# Fitting a minibinder to a bacterial nucleotidyltransferase

An aspartate on one strand of the target, a bacterial nucleotidyltransferase, presents its charged side chain beside a largely hydrophobic patch. An 88-residue minibinder is modelled across both. Every structure and binding effect described here is computed rather than measured.

Target sequence: MKRQEVLHTLVQHRHELAEMKVRSLAIFGSVARDEAVASSDVDVLVEFDEQAQVGLFHLIGVKQYLENLLHCTVDLGTPDTLREPIRTQALKESIRVA

Starting binder: SKEDEILIKKTKYALYVFQTTSEENAIIYFLLFMEALPEIKKVLVKENRKLYLKVLKALYKLAKKYADEYIEFAEAKKKLEKEIKEYQ

In silico complex, binder last:
């Protein structure tokens, strides 16, 4: 899926994402660099509202929502658990939707 | 019960996600899975012990990988070893 298609779709649905306690969303990796191939996942970092108590099944629910929305596999993670040097690289190339 | 069936289906999918996500993202799924284990255990030990054991073994694999780097993973590794022995 092309970078601009992903960004447009996510921006269109930002209100629904906020209802799921998503404070911000960013894409990174091959889609963000516009280097994706047909088999590429969409790499997404999510930050939740500071007071949200997000469990396993809530995170999985956001992943499933995004996969249904984008019609492709989404590899969903959070920036606070990324390790260096990958964290810096992902945040540098990330494109925020919110 | 219906709620039990839903939890089993969600757990199967969560295990799939945990096993197929990138190594970078596996840590958040590990942490949340460990938090969910007591809830999962209450149902799966009775209703799908084989799936419970699969979850434990998948978490153990990652816990072993990071146990020398992080105390939380070393603690989880010990807890998971005990639990696997109990139910295998």
């Amino acid at each position: 899926m092309k970078r601009q298609e992903v960004l447009h779709t996510l921006v269109q649905h930002r209100h629904e994402l906020a209802e799921m306690k998503v404070r911000s969303l960013a894409i990174f990796g091959s889609v963000a660099r516009d280097e994706a191939v047909a088999s590429s996942d969409v790499d997404v970092l999510v930050e939740f509202d500071e007071q949200a108590q997000v469990g396993l099944f809530h995170l999985i629910g956001v992943k499933q929502y995004l996969e249904n929305l984008l019609h492709c596999t989404v590899d969903l993670g959070t920036p606070d658990t990324l390790r260096e040097p990958i964290r810096t690289q992902a945040l540098k190339e990330s494109i925020r939707v919110a | 019960s219906k709620e039990d069936e839903i939890l089993i289906k969600k757990t199967k999918y969560a295990l799939y996600v945990f096993q197929t996500t990138s190594e970078e993202n596996a840590i958040i799924y590990f942490l949340l899975f460990m938090e969910a284990l007591p809830e999962i255990k209450k149902v799966l030990v009775k209703e799908n012990r084989k799936l419970y054991l699969k979850v434990l073994k998948a978490l153990y694999k990652l816990a072993k990988k990071y146990a020398d780097e992080y105390i939380e993973f070393a603690e989880a590794k010990k807890k998971l070893e005990k639990e696997i022995k109990e139910y295998q």

The binder's first two helices cover target Leu56, Phe57, Leu59 and Ile60. The loop between them meets the aspartate, Asp75, and helix 3 reaches target Arg83. Each trial makes its substitutions in the running best, initially the starting binder.

## Trial 1: valine 17 to asparagine, threonine 21 to leucine, asparagine 25 to isoleucine

In what direction, if any, would these substitutions move binding?

Prediction: Sharply downward.

Before the change, Val17 in helix 1 rests against target Ile60 and Lys63, while loop residues Thr21 and Asn25 hydrogen-bond to target Asp75. The variant cannot be placed reliably. It puts an amide at a hydrophobic contact and removes polar partners of the aspartate, and either could hurt.

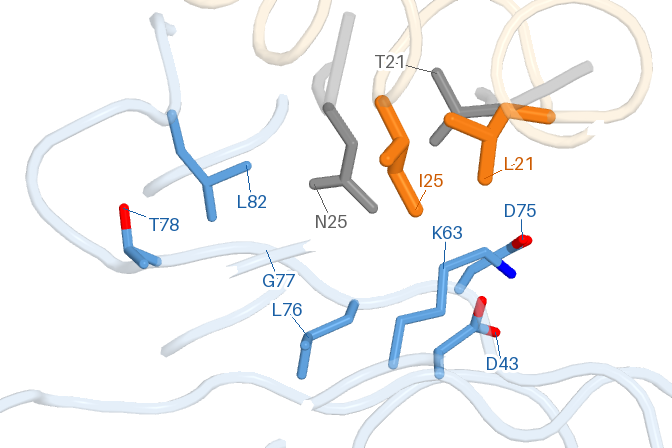
Asparagine 25 to isoleucine and threonine 21 to leucine near target Asp75, with old side chains gray, new ones orange and target residues blue. Each close-up shows one of several predicted models, with close polar atoms joined by dashes; the discussion ignores those that don't recur across predictions.

## Trial 2: isoleucine 27 to glutamate, leucine 32 to alanine, phenylalanine 33 to leucine

Is this a gain-of-affinity combination?

Prediction: No, it greatly reduces affinity.

In helix 2, Ile27 touches target Thr81 and Arg83, Leu32 covers target Gly55, Leu56 and Leu59, and Phe33 also meets Leu56. No dependable arrangement emerges for the variant. Loss of hydrophobic surface is a plausible cause, though no single substitution can be blamed.

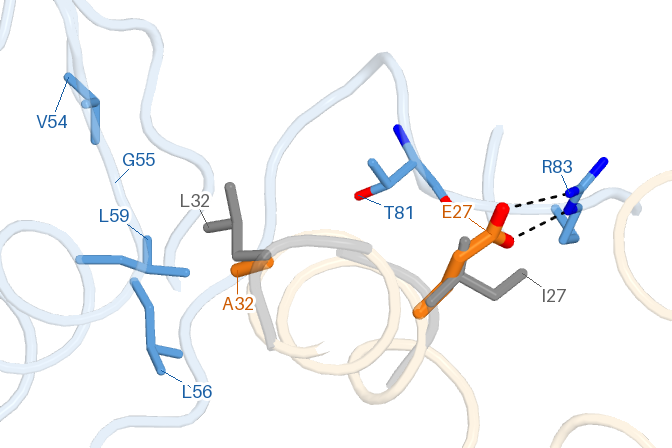
Leucine 32 to alanine and isoleucine 27 to glutamate, with target Leu56, Leu59 and Arg83.

## Trial 3: alanine 14 to aspartate

Assume aspartate is introduced here. Does binding drop?

Prediction: Yes, steeply.

Ala14 in helix 1 sits against target Leu56. With aspartate, the binder's position becomes uncertain. A carboxylate is costly to bury beside leucine, and it may also be too big for the space.

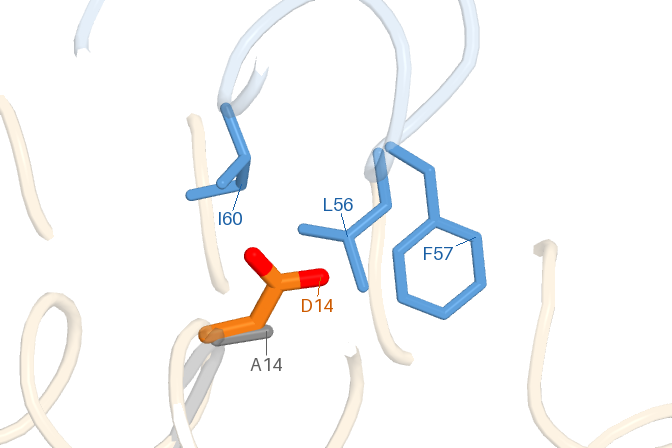
Alanine 14 to aspartate, laid onto the earlier pose beside target Leu56, Phe57 and Ile60.

## Trial 4: isoleucine 28 to leucine

Does the leucine variant outperform the running best at binding?

Prediction: Yes, and it becomes the new running best.

Ile28 in helix 2 contacts target Leu59 and Thr81. Leucine keeps both and also reaches target Gly77 and Thr78, while binder Asn25 loses touch with Gly77 and binder Tyr29 with target Ile60. Moving the branch one carbon outward apparently gives a better fit at the same size.

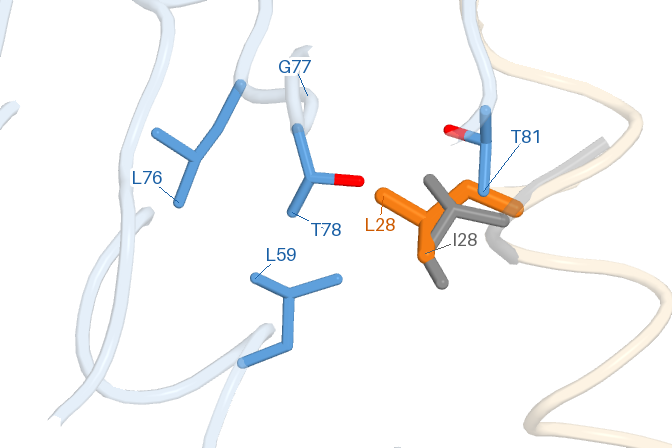
Isoleucine 28 to leucine among target Leu59, Gly77, Thr78 and Thr81.

## Trial 5: leucine 7 to phenylalanine, tyrosine 29 to histidine, phenylalanine 33 to methionine

Would you expect these substitutions to help the binder engage the target?

Prediction: No, they should hinder it severely.

In helix 1, position 7 still meets target Phe57. In helix 2, position 33 still meets target Leu56, and His29 preserves tyrosine's hydrogen bond to the backbone of target Leu76. However, His29 loses target Leu59, and binder Ile40 loses Phe57. Thinner hydrophobic coverage may explain the combined result.

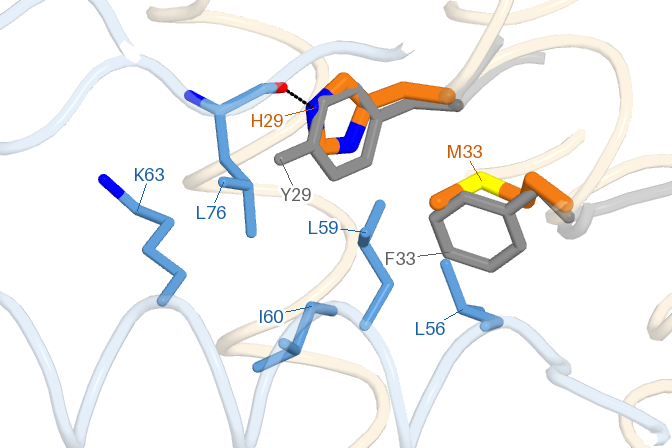
Tyrosine 29 to histidine and phenylalanine 33 to methionine, with target Leu56, Leu59 and Leu76.

## Trial 6: alanine 14 to tryptophan

Can you tell whether tryptophan improves or worsens binding?

Prediction: It worsens it greatly.

A bulky double ring replaces the methyl group against target Leu56, and no trustworthy complex results. Since aspartate also fares badly, limited room seems a likelier common cause than charge.

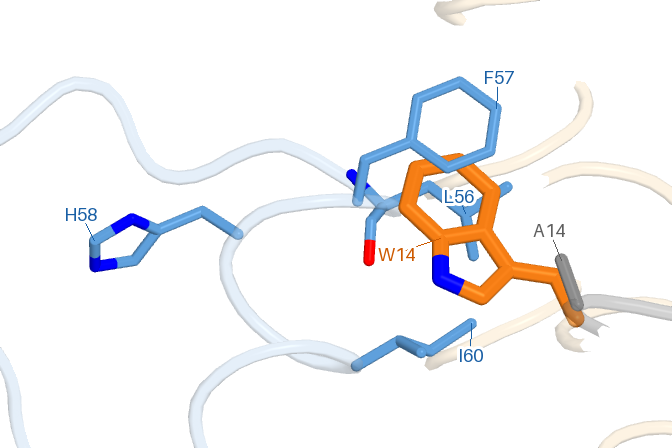
Alanine 14 to tryptophan, laid onto the earlier pose beside target Leu56, Phe57 and Ile60.

## Trial 7: lysine 9 to alanine, threonine 21 to isoleucine, glutamate 24 to glutamine

Which way, if any, would this set move binding?

Prediction: Upward, and all three substitutions join Leu28 in the running best.

Position 9 in helix 1 has no lasting target contact before or after. In the loop, Ile21 trades threonine's hydrogen bond to target Asp75 for packing against it. Gln24 keeps glutamate's contact with target Ile86, adds target Phe28, and hydrogen-bonds to target Asp43 and Asp75. A neutral amide can donate hydrogen bonds to aspartates that would repel glutamate. That is an attractive explanation, but the trial does not isolate it.

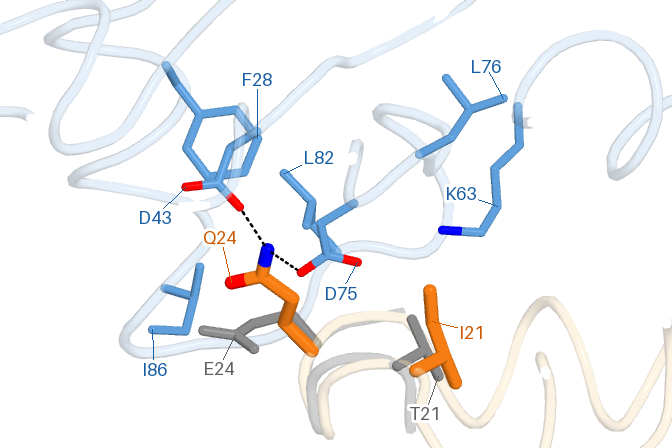
Glutamate 24 to glutamine and threonine 21 to isoleucine, with target Phe28, Asp43, Asp75 and Ile86.

## Trial 8: serine 22 to isoleucine

Is this a gain-of-affinity substitution?

Prediction: No, it reduces affinity.

Ser22 in the loop hydrogen-bonds to target Asp75. Isoleucine merely leans against it, and binder Gln24 and Asn25 lose their bonds to that aspartate too. The small hydroxyl side chain probably helps organize the polar network.

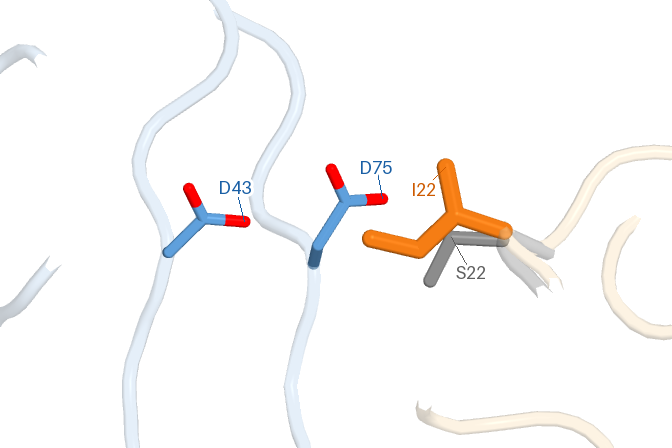
Serine 22 to isoleucine beside target Asp43 and Asp75.

## Trial 9: alanine 14 to proline, leucine 28 to glutamine, leucine 32 to methionine

Suppose all three are introduced. Does binding fall?

Prediction: Yes, a long way.

The original residues together cover target Leu56, Leu59 and their neighbours, whereas the variant finds no convincing placement. Proline may disrupt helix 1, and glutamine brings polarity to the hydrophobic face of helix 2, but the effects cannot be separated.

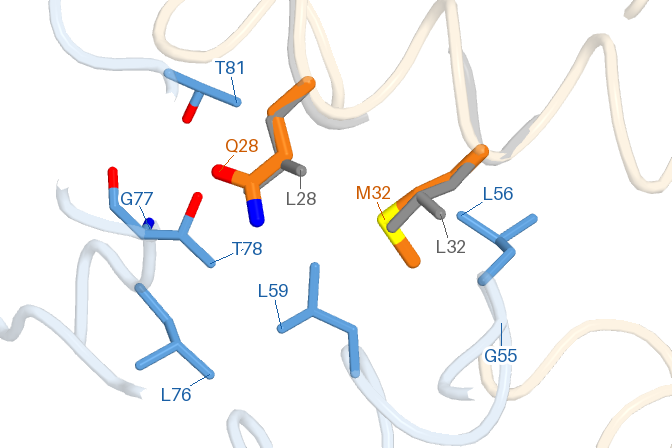
Leucine 28 to glutamine and leucine 32 to methionine, laid onto the earlier pose near target Leu56, Leu59 and Thr81.

## Trial 10: tyrosine 13 to arginine, tyrosine 29 to phenylalanine, glutamate 69 to leucine

Does this variant bind better than the running best?

Prediction: No, it underperforms badly.

In helix 1, Arg13 keeps target Ile60 but loses Gln64. Phe29 retains target Leu59 and gains Ile60, yet lacks the hydroxyl that bonds to the target's Leu76 backbone. In helix 3, Leu69 gives up the salt bridge to target Arg83. Binder Gln24 also loses its bonds to the target aspartates, so accumulated polar losses may be responsible.

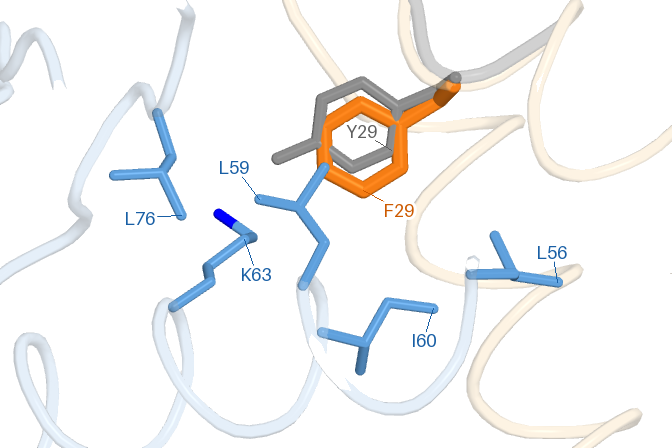
Tyrosine 29 to phenylalanine, with target Leu59, Ile60 and Leu76.

## Trial 11: isoleucine 27 to valine

Should valine help the binder engage the target?

Prediction: No, engagement seems about the same, and Ile27 stays.

Ile27 lies against target Arg83, which the shorter valine only grazes. Binder Glu69 also loses its salt bridge to that arginine, suggesting that neither contact is decisive.

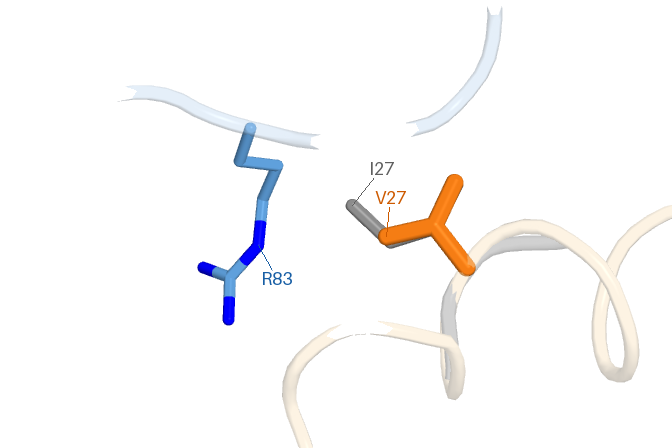
Isoleucine 27 to valine beside target Arg83.

## Trial 12: isoleucine 27 to tyrosine

Does tyrosine improve or worsen binding?

Prediction: Neither; it looks neutral and is not carried forward.

Like isoleucine, tyrosine rests on target Arg83, whose salt bridge switches from binder Glu69 to binder Glu72. The flexible arginine appears to accommodate neighbours of different sizes.

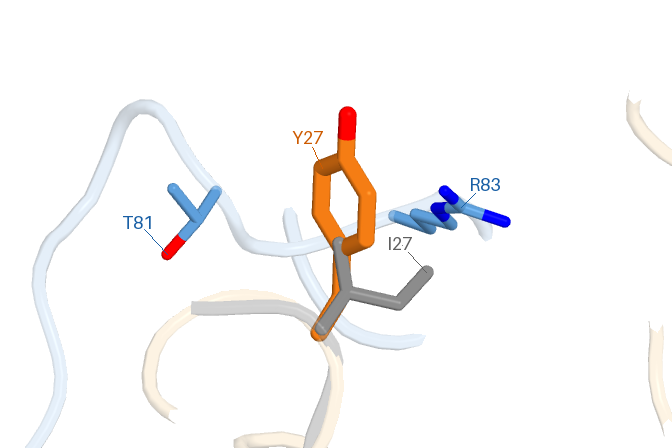
Isoleucine 27 to tyrosine, with target Thr81 and Arg83.

## Trial 13: isoleucine 21 to histidine, asparagine 25 to histidine, isoleucine 40 to tyrosine

In what direction, if any, would these substitutions shift binding?

Prediction: Far downward.

In the running best, Ile21 and Asn25 meet target Asp75, while Ile40 in helix 2 touches target Phe57. Rings could crowd either location, but the variant's placement is too uncertain to show which.

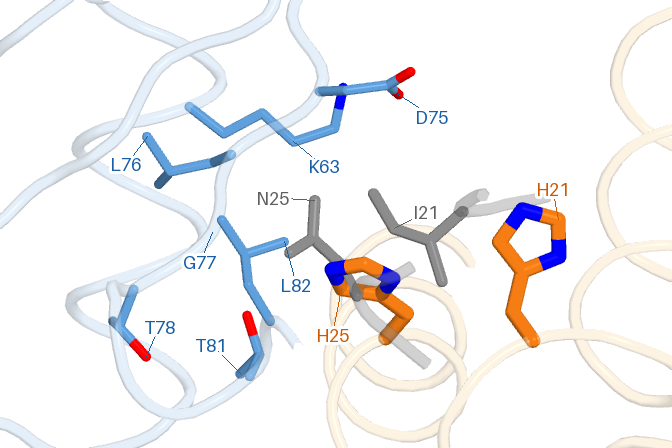
Asparagine 25 to histidine and isoleucine 21 to histidine near target Asp75, Leu76 and Gly77.

## Trial 14: tyrosine 13 to methionine, alanine 14 to isoleucine, glutamate 69 to aspartate

Does this combination gain affinity?

Prediction: No, it loses a great deal.

Met13 retains tyrosine's contacts with target Ile60 and Gln64, Ile14 touches target Phe57 as well as Leu56, and the shorter Asp69 loses target Arg83. The contacts alone do not explain so large a loss. Strain from enlarging position 14 would fit the earlier trials, but remains an inference.

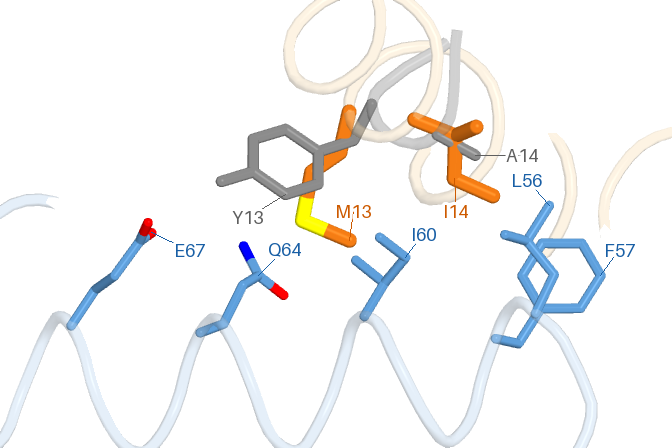
Alanine 14 to isoleucine and tyrosine 13 to methionine, with target Leu56, Phe57, Ile60 and Gln64.

## Trial 15: valine 17 to tyrosine

Assume tyrosine takes this position. Does binding drop?

Prediction: Yes, heavily.

Both side chains contact target Ile60 and Lys63, so their partners offer no explanation. The large ring may fit poorly where helix 1 lies against the target helix.

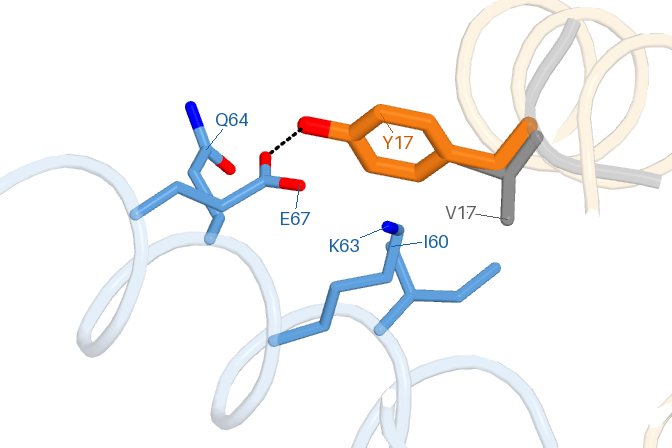
Valine 17 to tyrosine beside target Ile60 and Lys63.

## Trial 16: lysine 10 to valine, isoleucine 21 to threonine, leucine 32 to valine

Does this variant outperform the running best at binding?

Prediction: No, it falls far short.

Position 10 in helix 1 still touches target Phe57, Thr21 regains its hydrogen bond to target Asp75, and position 32 still covers target Gly55, Leu56 and Leu59. The cause is not evident from these contacts. Valine's shorter reach and weaker preference for helices are possibilities.

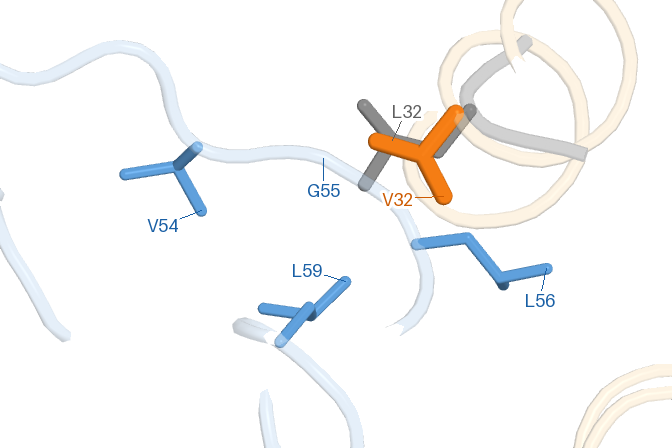
Leucine 32 to valine, with target Gly55, Leu56 and Leu59.

## Trial 17: glutamine 24 to proline

Would you expect proline to help engagement?

Prediction: No, it should hinder it.

Pro24 keeps target Ile86 and forms a backbone-to-backbone hydrogen bond with target Arg83. It loses glutamine's contact with target Phe28 and its bonds to target Asp43 and Asp75, which probably outweigh the new bond.

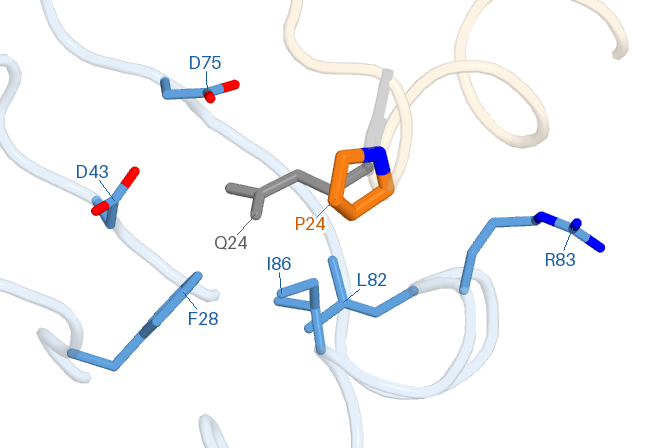
Glutamine 24 to proline among target Asp43, Asp75, Arg83 and Ile86.

## The resulting design

The overall best comes from trial 7 and is predicted to bind far better than the start, with a confidently modelled interface. It carries lysine 9 to alanine, threonine 21 to isoleucine, glutamate 24 to glutamine and isoleucine 28 to leucine.

Final binder: SKEDEILIAKTKYALYVFQTISEQNAILYFLLFMEALPEIKKVLVKENRKLYLKVLKALYKLAKKYADEYIEFAEAKKKLEKEIKEYQ

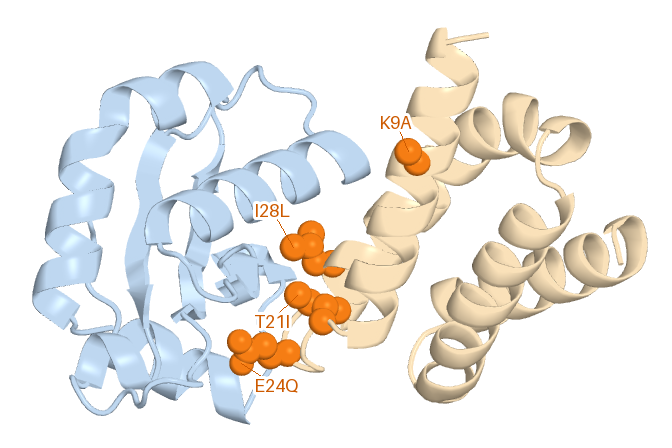
The final complex, with the target pale blue, the binder pale orange and side chains that differ from the start as orange spheres.

## What this target wants from a binder

The predictions favor closely sized hydrophobic side chains over target Leu56, Leu59 and Ile60: a tiny Ala14, a compact Val17, and leucine rather than isoleucine at binder position 28. They also favor keeping binder Leu32, Phe33 and Tyr29, whose hydroxyl reaches the target's Leu76 backbone, although that evidence comes only from combined substitutions.

Around target Asp43 and Asp75, they favor neutral hydrogen-bond donors in the binder loop: Ser22, Gln24 and, less certainly, Asn25, with Ile21 packed alongside. Near target Arg83 there is more latitude, as binder position 27 accepts isoleucine, valine or tyrosine.

The predictions argue against charge or bulk at binder position 14, a large ring at 17, and removing the loop's donors at 22 and 24. Keeping the same contact partners is no guarantee of keeping the predicted affinity, because the size and shape of each side chain appear to matter too.